# Reading a minibinder's interface with a TetR-type protein

The starting design is a 67-residue minibinder that rests two helices against its target, an HTH TetR-type domain-containing protein.

Target sequence: MKVSREQMAENRHRILAEASRLFKDRGFDQVSVAEVMQAAGLTHGGFYGHFSSKSDLIAQTLEHALAGDSGVSRGFDAYLESYLSPRHRDRAATGCPTAALASDTRQQPAKSRTAMAAGLQAQIARITDSLSDQCSQDSRRAAIGSWSAMVGAMILARAVDDGALSDEILEQTRAWISKAQQP

Starting binder: LLAGLSPVDRQDLRAILQNYQQKRAENRRSGDSPDQRRRDAERDFRQFLQMLRDFLALAAAKLARQQ

The two are predicted to dock like this:
Amino acid sequence: MKVSREQMAENRHRILAEASRLFKDRGFDQVSVAEVMQAAGLTHGGFYGHFSSKSDLIAQTLEHALAGDSGVSRGFDAYLESYLSPRHRDRAATGCPTAALASDTRQQPAKSRTAMAAGLQAQIARITDSLSDQCSQDSRRAAIGSWSAMVGAMILARAVDDGALSDEILEQTRAWISKAQQP
Amino acid sequence: LLAGLSPVDRQDLRAILQNYQQKRAENRRSGDSPDQRRRDAERDFRQFLQMLRDFLALAAAKLARQQ
């Protein structure tokens, strides 16, 4: 049965959305292609009309999830506060793909690692622009340091069993980054 | 079968095999010419081998991480 180009595009978007959510929640290895297709409301055989393999799905999901505006355009301070928040910590499936998947991506083939690198470069550039009117090496260094600390804090805050420590990591890292950006 | 496959991996491998078996059954029942059926069978088998190759590459990488 032939599917229209519009239906194919819609189905592809549904698959990518469900894959992104499931991968961010459980990592790549704990999610089957069958689960993704079931969540998208599509037959398993329909997968091969869109993607050549699970590896291809992973790469395209990373490209999709890392694309677009991350919210930095509203200003770095507002972004930092929303990023290092209990709401973001507690909702990995709908949150930052970098914090959720960077570690899992190191074990993936080159296409997925290239997608992660492109997303990182774009995010670092956005944060660099948001930190000052100057596009200097100091602004880029601050962006790389701040983004690395934000991602690291989110990973750590999600990894610990102690709610008080988890909250402290988020709050103290946000405060530390805010102080480091002051002249 | 490969030792060390997780339940998730076994589910995906089974799906790859079932998809290929379904393609073979569809080809046997088609009203297409013998030449068209042969071309379709060759394409389907080549596609199956690619899916299997990609699957095994990920499985091998996963096993290497477990050492």

On binder helix 1, Val8, Gln11 and Asp12 lie along target residues 30 to 34, while Ala15 meets target His44 and Asn19 meets target Tyr48. On helix 2, Met51, Asp54 and Leu58 face target Tyr48 and residues 53 to 55, and Lys62 and Arg65 reach target Asp29.

All structures here are computed, so every effect on binding is a prediction rather than a measurement. Each step edits the best binder so far, called the incumbent.

## Step 1

With Ile16Glu/Asn19Trp/Arg65His, is the binder predicted to hold the target more firmly?

Result: No, less firmly. Originally, Ile16 grazes target Tyr48, Asn19 packs against it, and Arg65 forms a salt bridge with target Asp29. The variant has no reliable placement, and the three edits' effects cannot be separated.

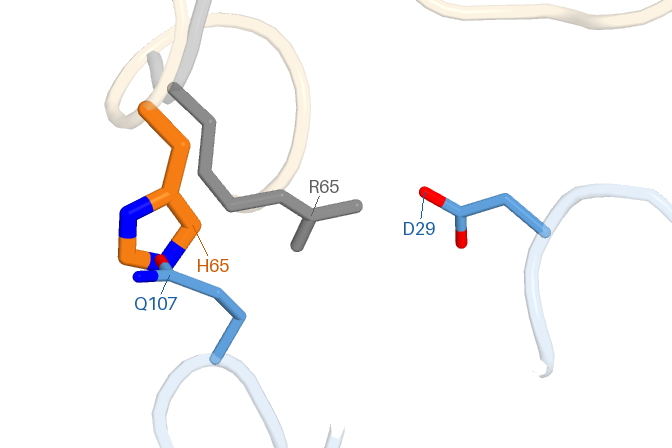
Arg65His, overlaid on the earlier pose near target Asp29 and Gln107, with the old side chain gray, the new one orange and target residues blue. These views use one predicted model apiece and draw its polar contacts as dashes; the description keeps to bonds found in a majority of the models.

## Step 2

Say we make Asp54Val. Is a gain, a loss or no real change in binding expected?

Result: A loss. Asp54 rests against target Ser53, whereas the valine variant cannot be confidently positioned. A branched, nonpolar side chain may be a poor neighbor for the serine hydroxyl.

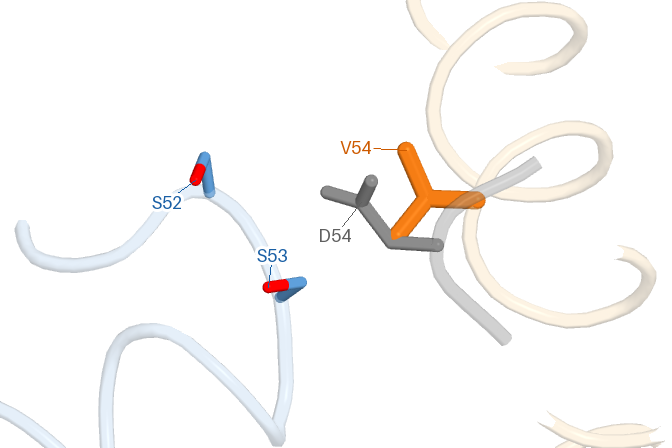
Asp54Val beside target Ser52 and Ser53.

## Step 3

What does Arg65Trp do to modeled binding?

Result: It impairs it. Arg65 pairs with target Asp29 and leans on target Gln107. Tryptophan's rigid, neutral ring cannot form a salt bridge, which may be why the binding mode becomes uncertain.

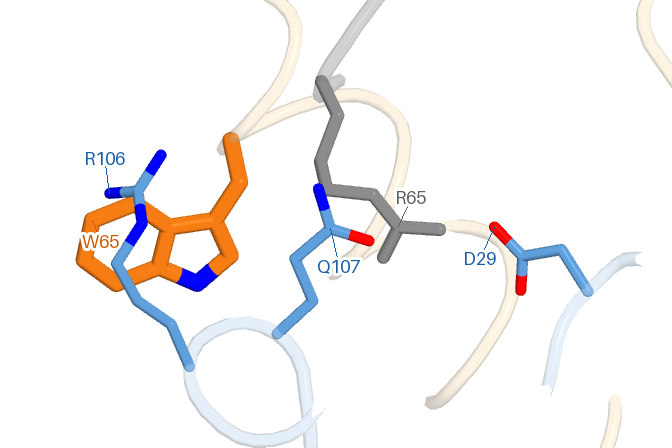
Arg65Trp with target Asp29, Arg106 and Gln107.

## Step 4

How does Val8Gln/Asp54Thr/Arg65Leu look for predicted binding?

Result: Poor; it deteriorates. The edits disturb Val8's packing on target Gln30, Val31 and Ser32, Asp54's contact with target Ser53, and Arg65's salt bridge. No dependable pose emerges, and no single edit can be blamed.

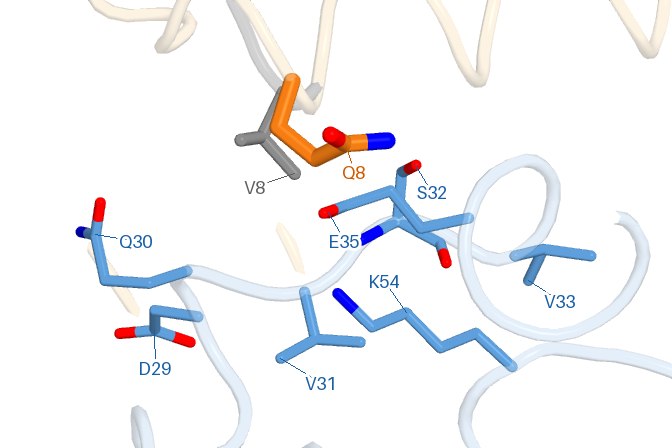
Val8Gln, overlaid on the earlier pose beside target Asp29 through Val33.

## Step 5

With Val8Thr/Met51Arg/Asp54Glu, is the binder expected to become less sticky toward the target?

Result: No, stickier, and this variant becomes the incumbent. Thr8, close to valine in size but polar, packs on target Asp29, Val31 and Ser32. Arg51 keeps methionine's contact with target Tyr48 and adds a hydrogen bond to the backbone of target Ser52. The longer Glu54 now hydrogen-bonds to target Ser53.

Elsewhere, binder Lys62 gains a salt bridge with target Asp29, while binder Gln11 and Leu58 lose contact with target Ala34 and Lys54, respectively. The new polar bonds plausibly help, but the credit belongs to the edits as a group.

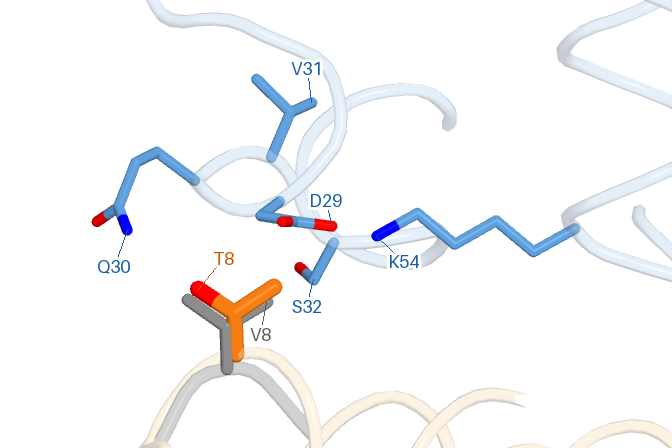
Val8Thr against target Asp29, Gln30, Val31 and Ser32.

## Step 6

Does Gln11Glu give the binder a firmer predicted hold?

Result: Yes, firmer, and the edit carries forward. Both side chains pack on target Ser32 and hydrogen-bond to it. A carboxylate may accept that bond more strongly, but it also sits near the like-charged target Glu35, so the contacts do not fully explain the gain.

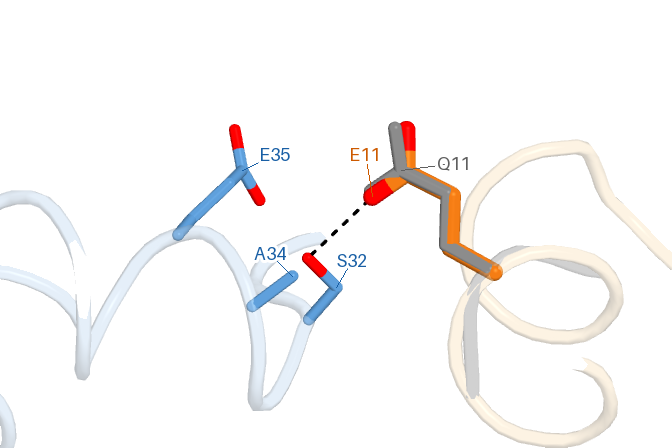
Gln11Glu with target Ser32, Ala34 and Glu35.

## Step 7

Suppose we introduce Arg65Asn. Does computed binding gain, lose or stay level?

Result: It loses. In the incumbent, Arg65 packs on target Gln107 and hydrogen-bonds to it; Asn65 only brushes that residue. Asparagine is polar too, but probably lacks the reach.

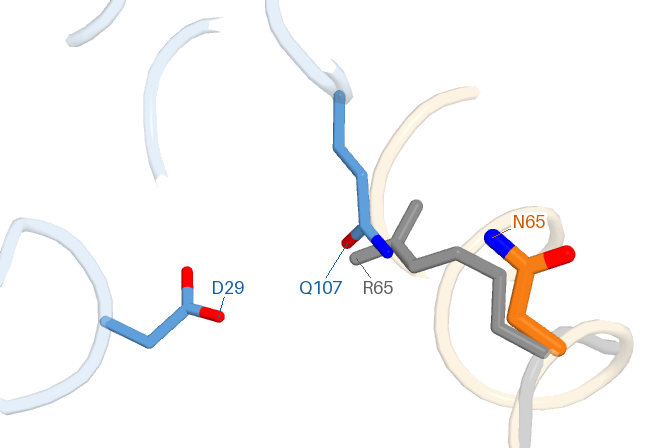
Arg65Asn near target Asp29 and Gln107.

## Step 8

What is the predicted effect of Asn19Gly/Glu54Lys/Leu58Glu on binding?

Result: It severely impairs it. The edits remove the side chain touching target Tyr48, reverse the charge of target Ser53's hydrogen-bond partner, and put an acid where leucine packs on target Pro109. Any of these could contribute, and no trustworthy pose remains.

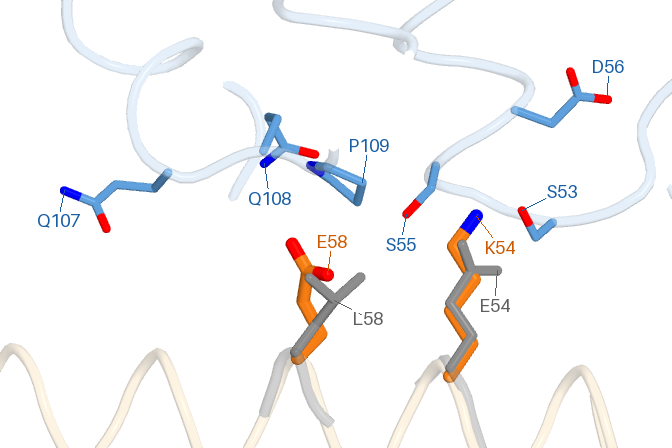
Leu58Glu and Glu54Lys, overlaid on the earlier pose near target Ser53, Ser55 and Pro109.

## Step 9

How does Lys62Asn look for modeled binding?

Result: Very poor; it deteriorates sharply. Lys62 forms a salt bridge with target Asp29, which short, neutral asparagine cannot do. The variant's placement is uncertain, suggesting that this charge pair helps anchor helix 2.

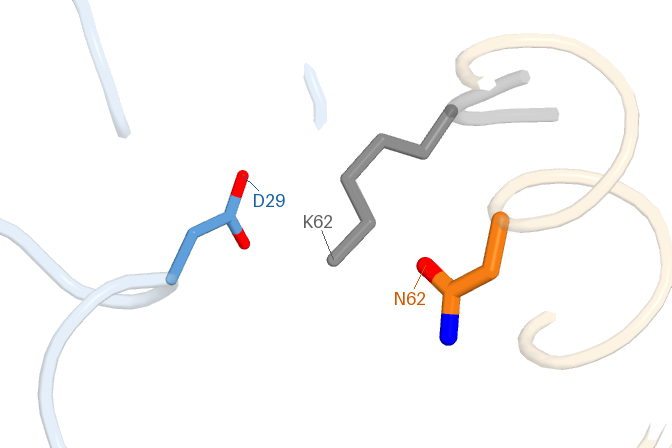
Lys62Asn opposite target Asp29.

## Step 10

Does Ala15Phe make the binder less sticky in the prediction?

Result: No, much stickier, giving a new incumbent. Ala15 makes only glancing contact with target Val33 and Tyr48. Phe15 packs against both, along with target Ala34, His44 and Phe47. Its ring appears to fill a largely hydrophobic, aromatic pocket that alanine leaves open. Binder Thr8 also gains a hydrogen bond to the backbone of target Asp29, while binder Arg51 loses its bond to target Ser52.

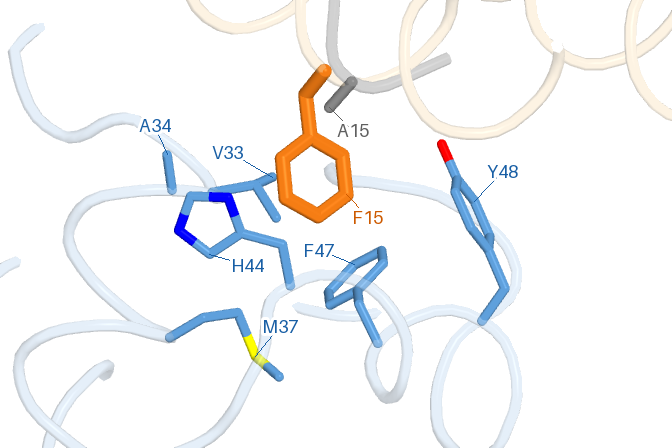
Ala15Phe among target Val33, Ala34, Met37, His44, Phe47 and Tyr48.

## Step 11

Would Phe15Leu be expected to hold the target more firmly?

Result: No, less firmly. Leu15 keeps target Val33, His44, Phe47 and Tyr48 but loses Ala34. Binder Arg51 regains its bond to target Ser52 and binder Lys62 packs on target Asp29, yet the smaller, nonaromatic leucine seems to fill the pocket less well.

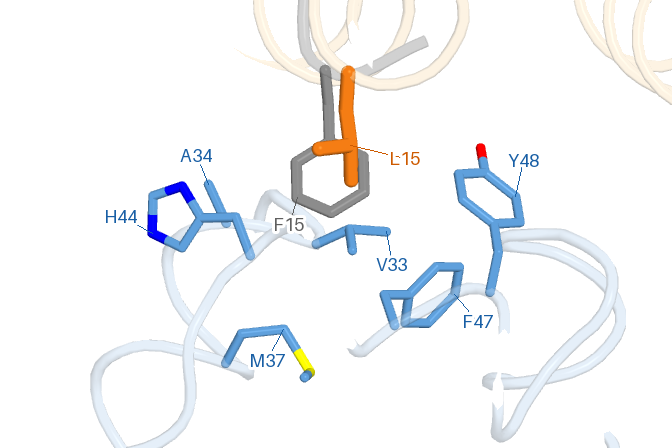
Phe15Leu among target Val33, Ala34, Met37, His44, Phe47 and Tyr48.

## Step 12

Say we build in Thr8Asn/Asp12Ile/Arg51Gly. Is the forecast a gain, a loss or no real change in binding?

Result: A large loss. In the incumbent, Thr8 and Asp12 hydrogen-bond to the target's backbone, Asp12 pairs with target Lys54, and Arg51 lies on target Tyr48. Isoleucine cannot supply those polar side-chain bonds, and glycine has no side chain to pack. With no credible pose, each edit's share is unknown.

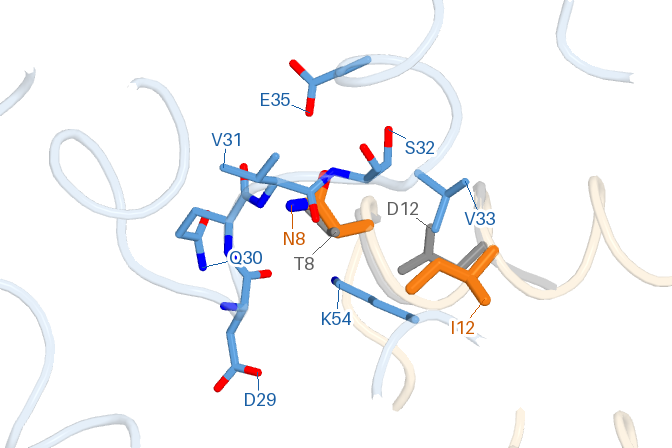
Thr8Asn and Asp12Ile, overlaid on the earlier pose near target Asp29 through Val33 and Lys54.

## Step 13

What does Asp12Ser do to computed binding?

Result: It greatly impairs it. Asp12 packs on target Ser32, hydrogen-bonds to the backbone of target Val33 and forms a salt bridge with target Lys54. The serine variant cannot be placed reliably, suggesting that this spot needs aspartate's charge or reach as well as polarity.

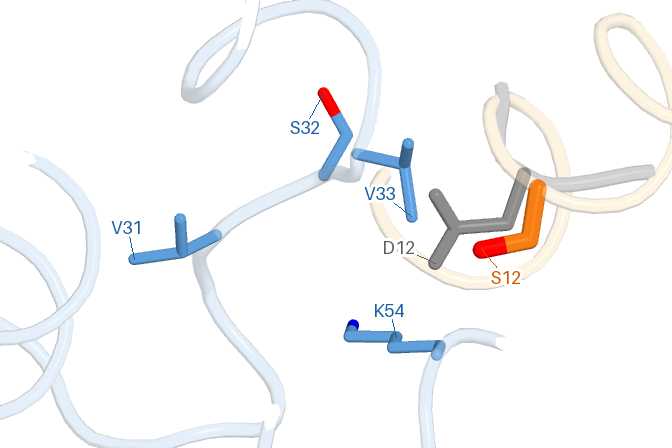
Asp12Ser with target Val31, Ser32, Val33 and Lys54.

## Step 14

What is the predicted outlook for binding with Thr8Leu?

Result: Very poor; binding falls steeply. Thr8 nestles along target Asp29 through Ser32 and hydrogen-bonds to that loop's backbone. Leu8 packs only on target Gln30. Since nonpolar valine also fits along this loop, leucine's bulk probably matters alongside the missing hydroxyl.

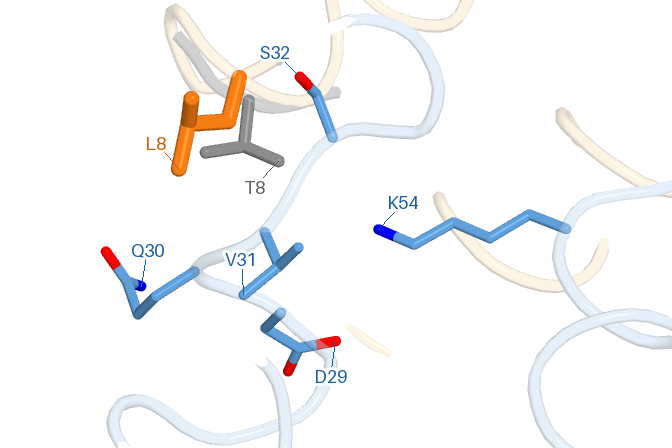
Thr8Leu against target Asp29, Gln30, Val31 and Ser32.

## Step 15

With Phe15Gly, does the modeled binder become less sticky?

Result: Yes, far less sticky. The ring's extensive packing gives way to faint contact with target His44 and Tyr48. Glycine leaves the pocket empty and may also loosen the binder's helix.

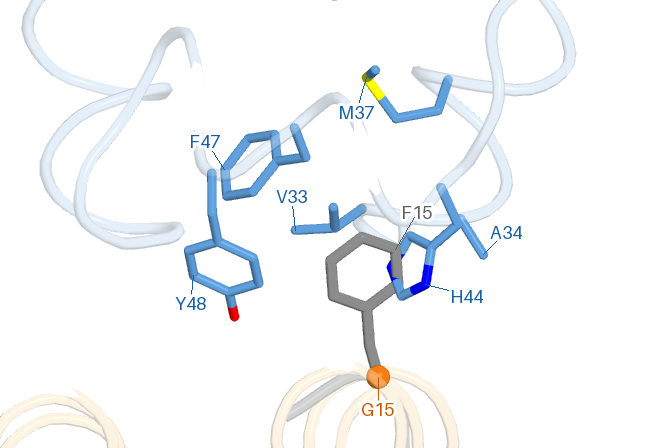
Phe15Gly among target Val33, Ala34, Met37, His44, Phe47 and Tyr48.

## Step 16

Is Glu11His predicted to tighten the binder's hold?

Result: No, it loosens it. Glu11 hydrogen-bonds to target Ser32 and packs on it and target Ala34, whereas His11 just skims Ser32. Losing that bond apparently outweighs any relief from repulsion by target Glu35.

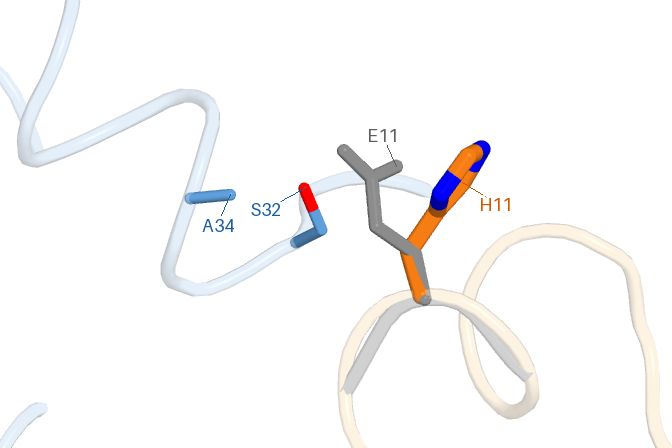
Glu11His beside target Ser32 and Ala34.

## What this target wants from a binder

The best design comes from step 10 and carries Val8Thr/Gln11Glu/Ala15Phe/Met51Arg/Asp54Glu. Its interface is modeled with confidence, and its predicted binding is far better than the starting design's.

Final binder: LLAGLSPTDREDLRFILQNYQQKRAENRRSGDSPDQRRRDAERDFRQFLQRLREFLALAAAKLARQQ

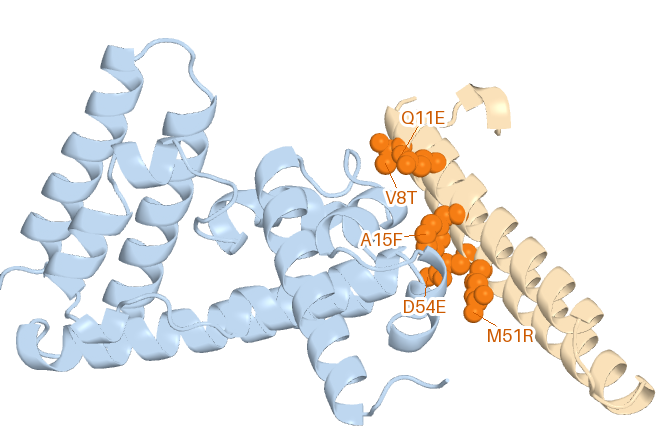
The final complex, with the target pale blue, the binder pale orange and side chains that differ from the start as orange spheres.

On helix 1, the predictions favor a large aromatic side chain at position 15, filling the pocket between target Val33, Ala34, His44, Phe47 and Tyr48. They also favor compact threonine at 8 against the target's Asp29 loop, glutamate at 11 for target Ser32, and aspartate at 12 for the target's Val33 backbone and Lys54.

On helix 2, they favor long, positive side chains: Lys62 for target Asp29 and Arg65 for target Gln107. Arg51 on target Tyr48 and Glu54 on target Ser53 also belong to the preferred design, though neither edit is tested alone.

The changes predicted to cost most on their own are emptying the pocket at 15, placing bulky leucine at 8, and swapping the charged residue at 12 or 62 for a shorter, neutral one. Histidine at 11, valine at 54, and tryptophan or asparagine at 65 are also disfavored.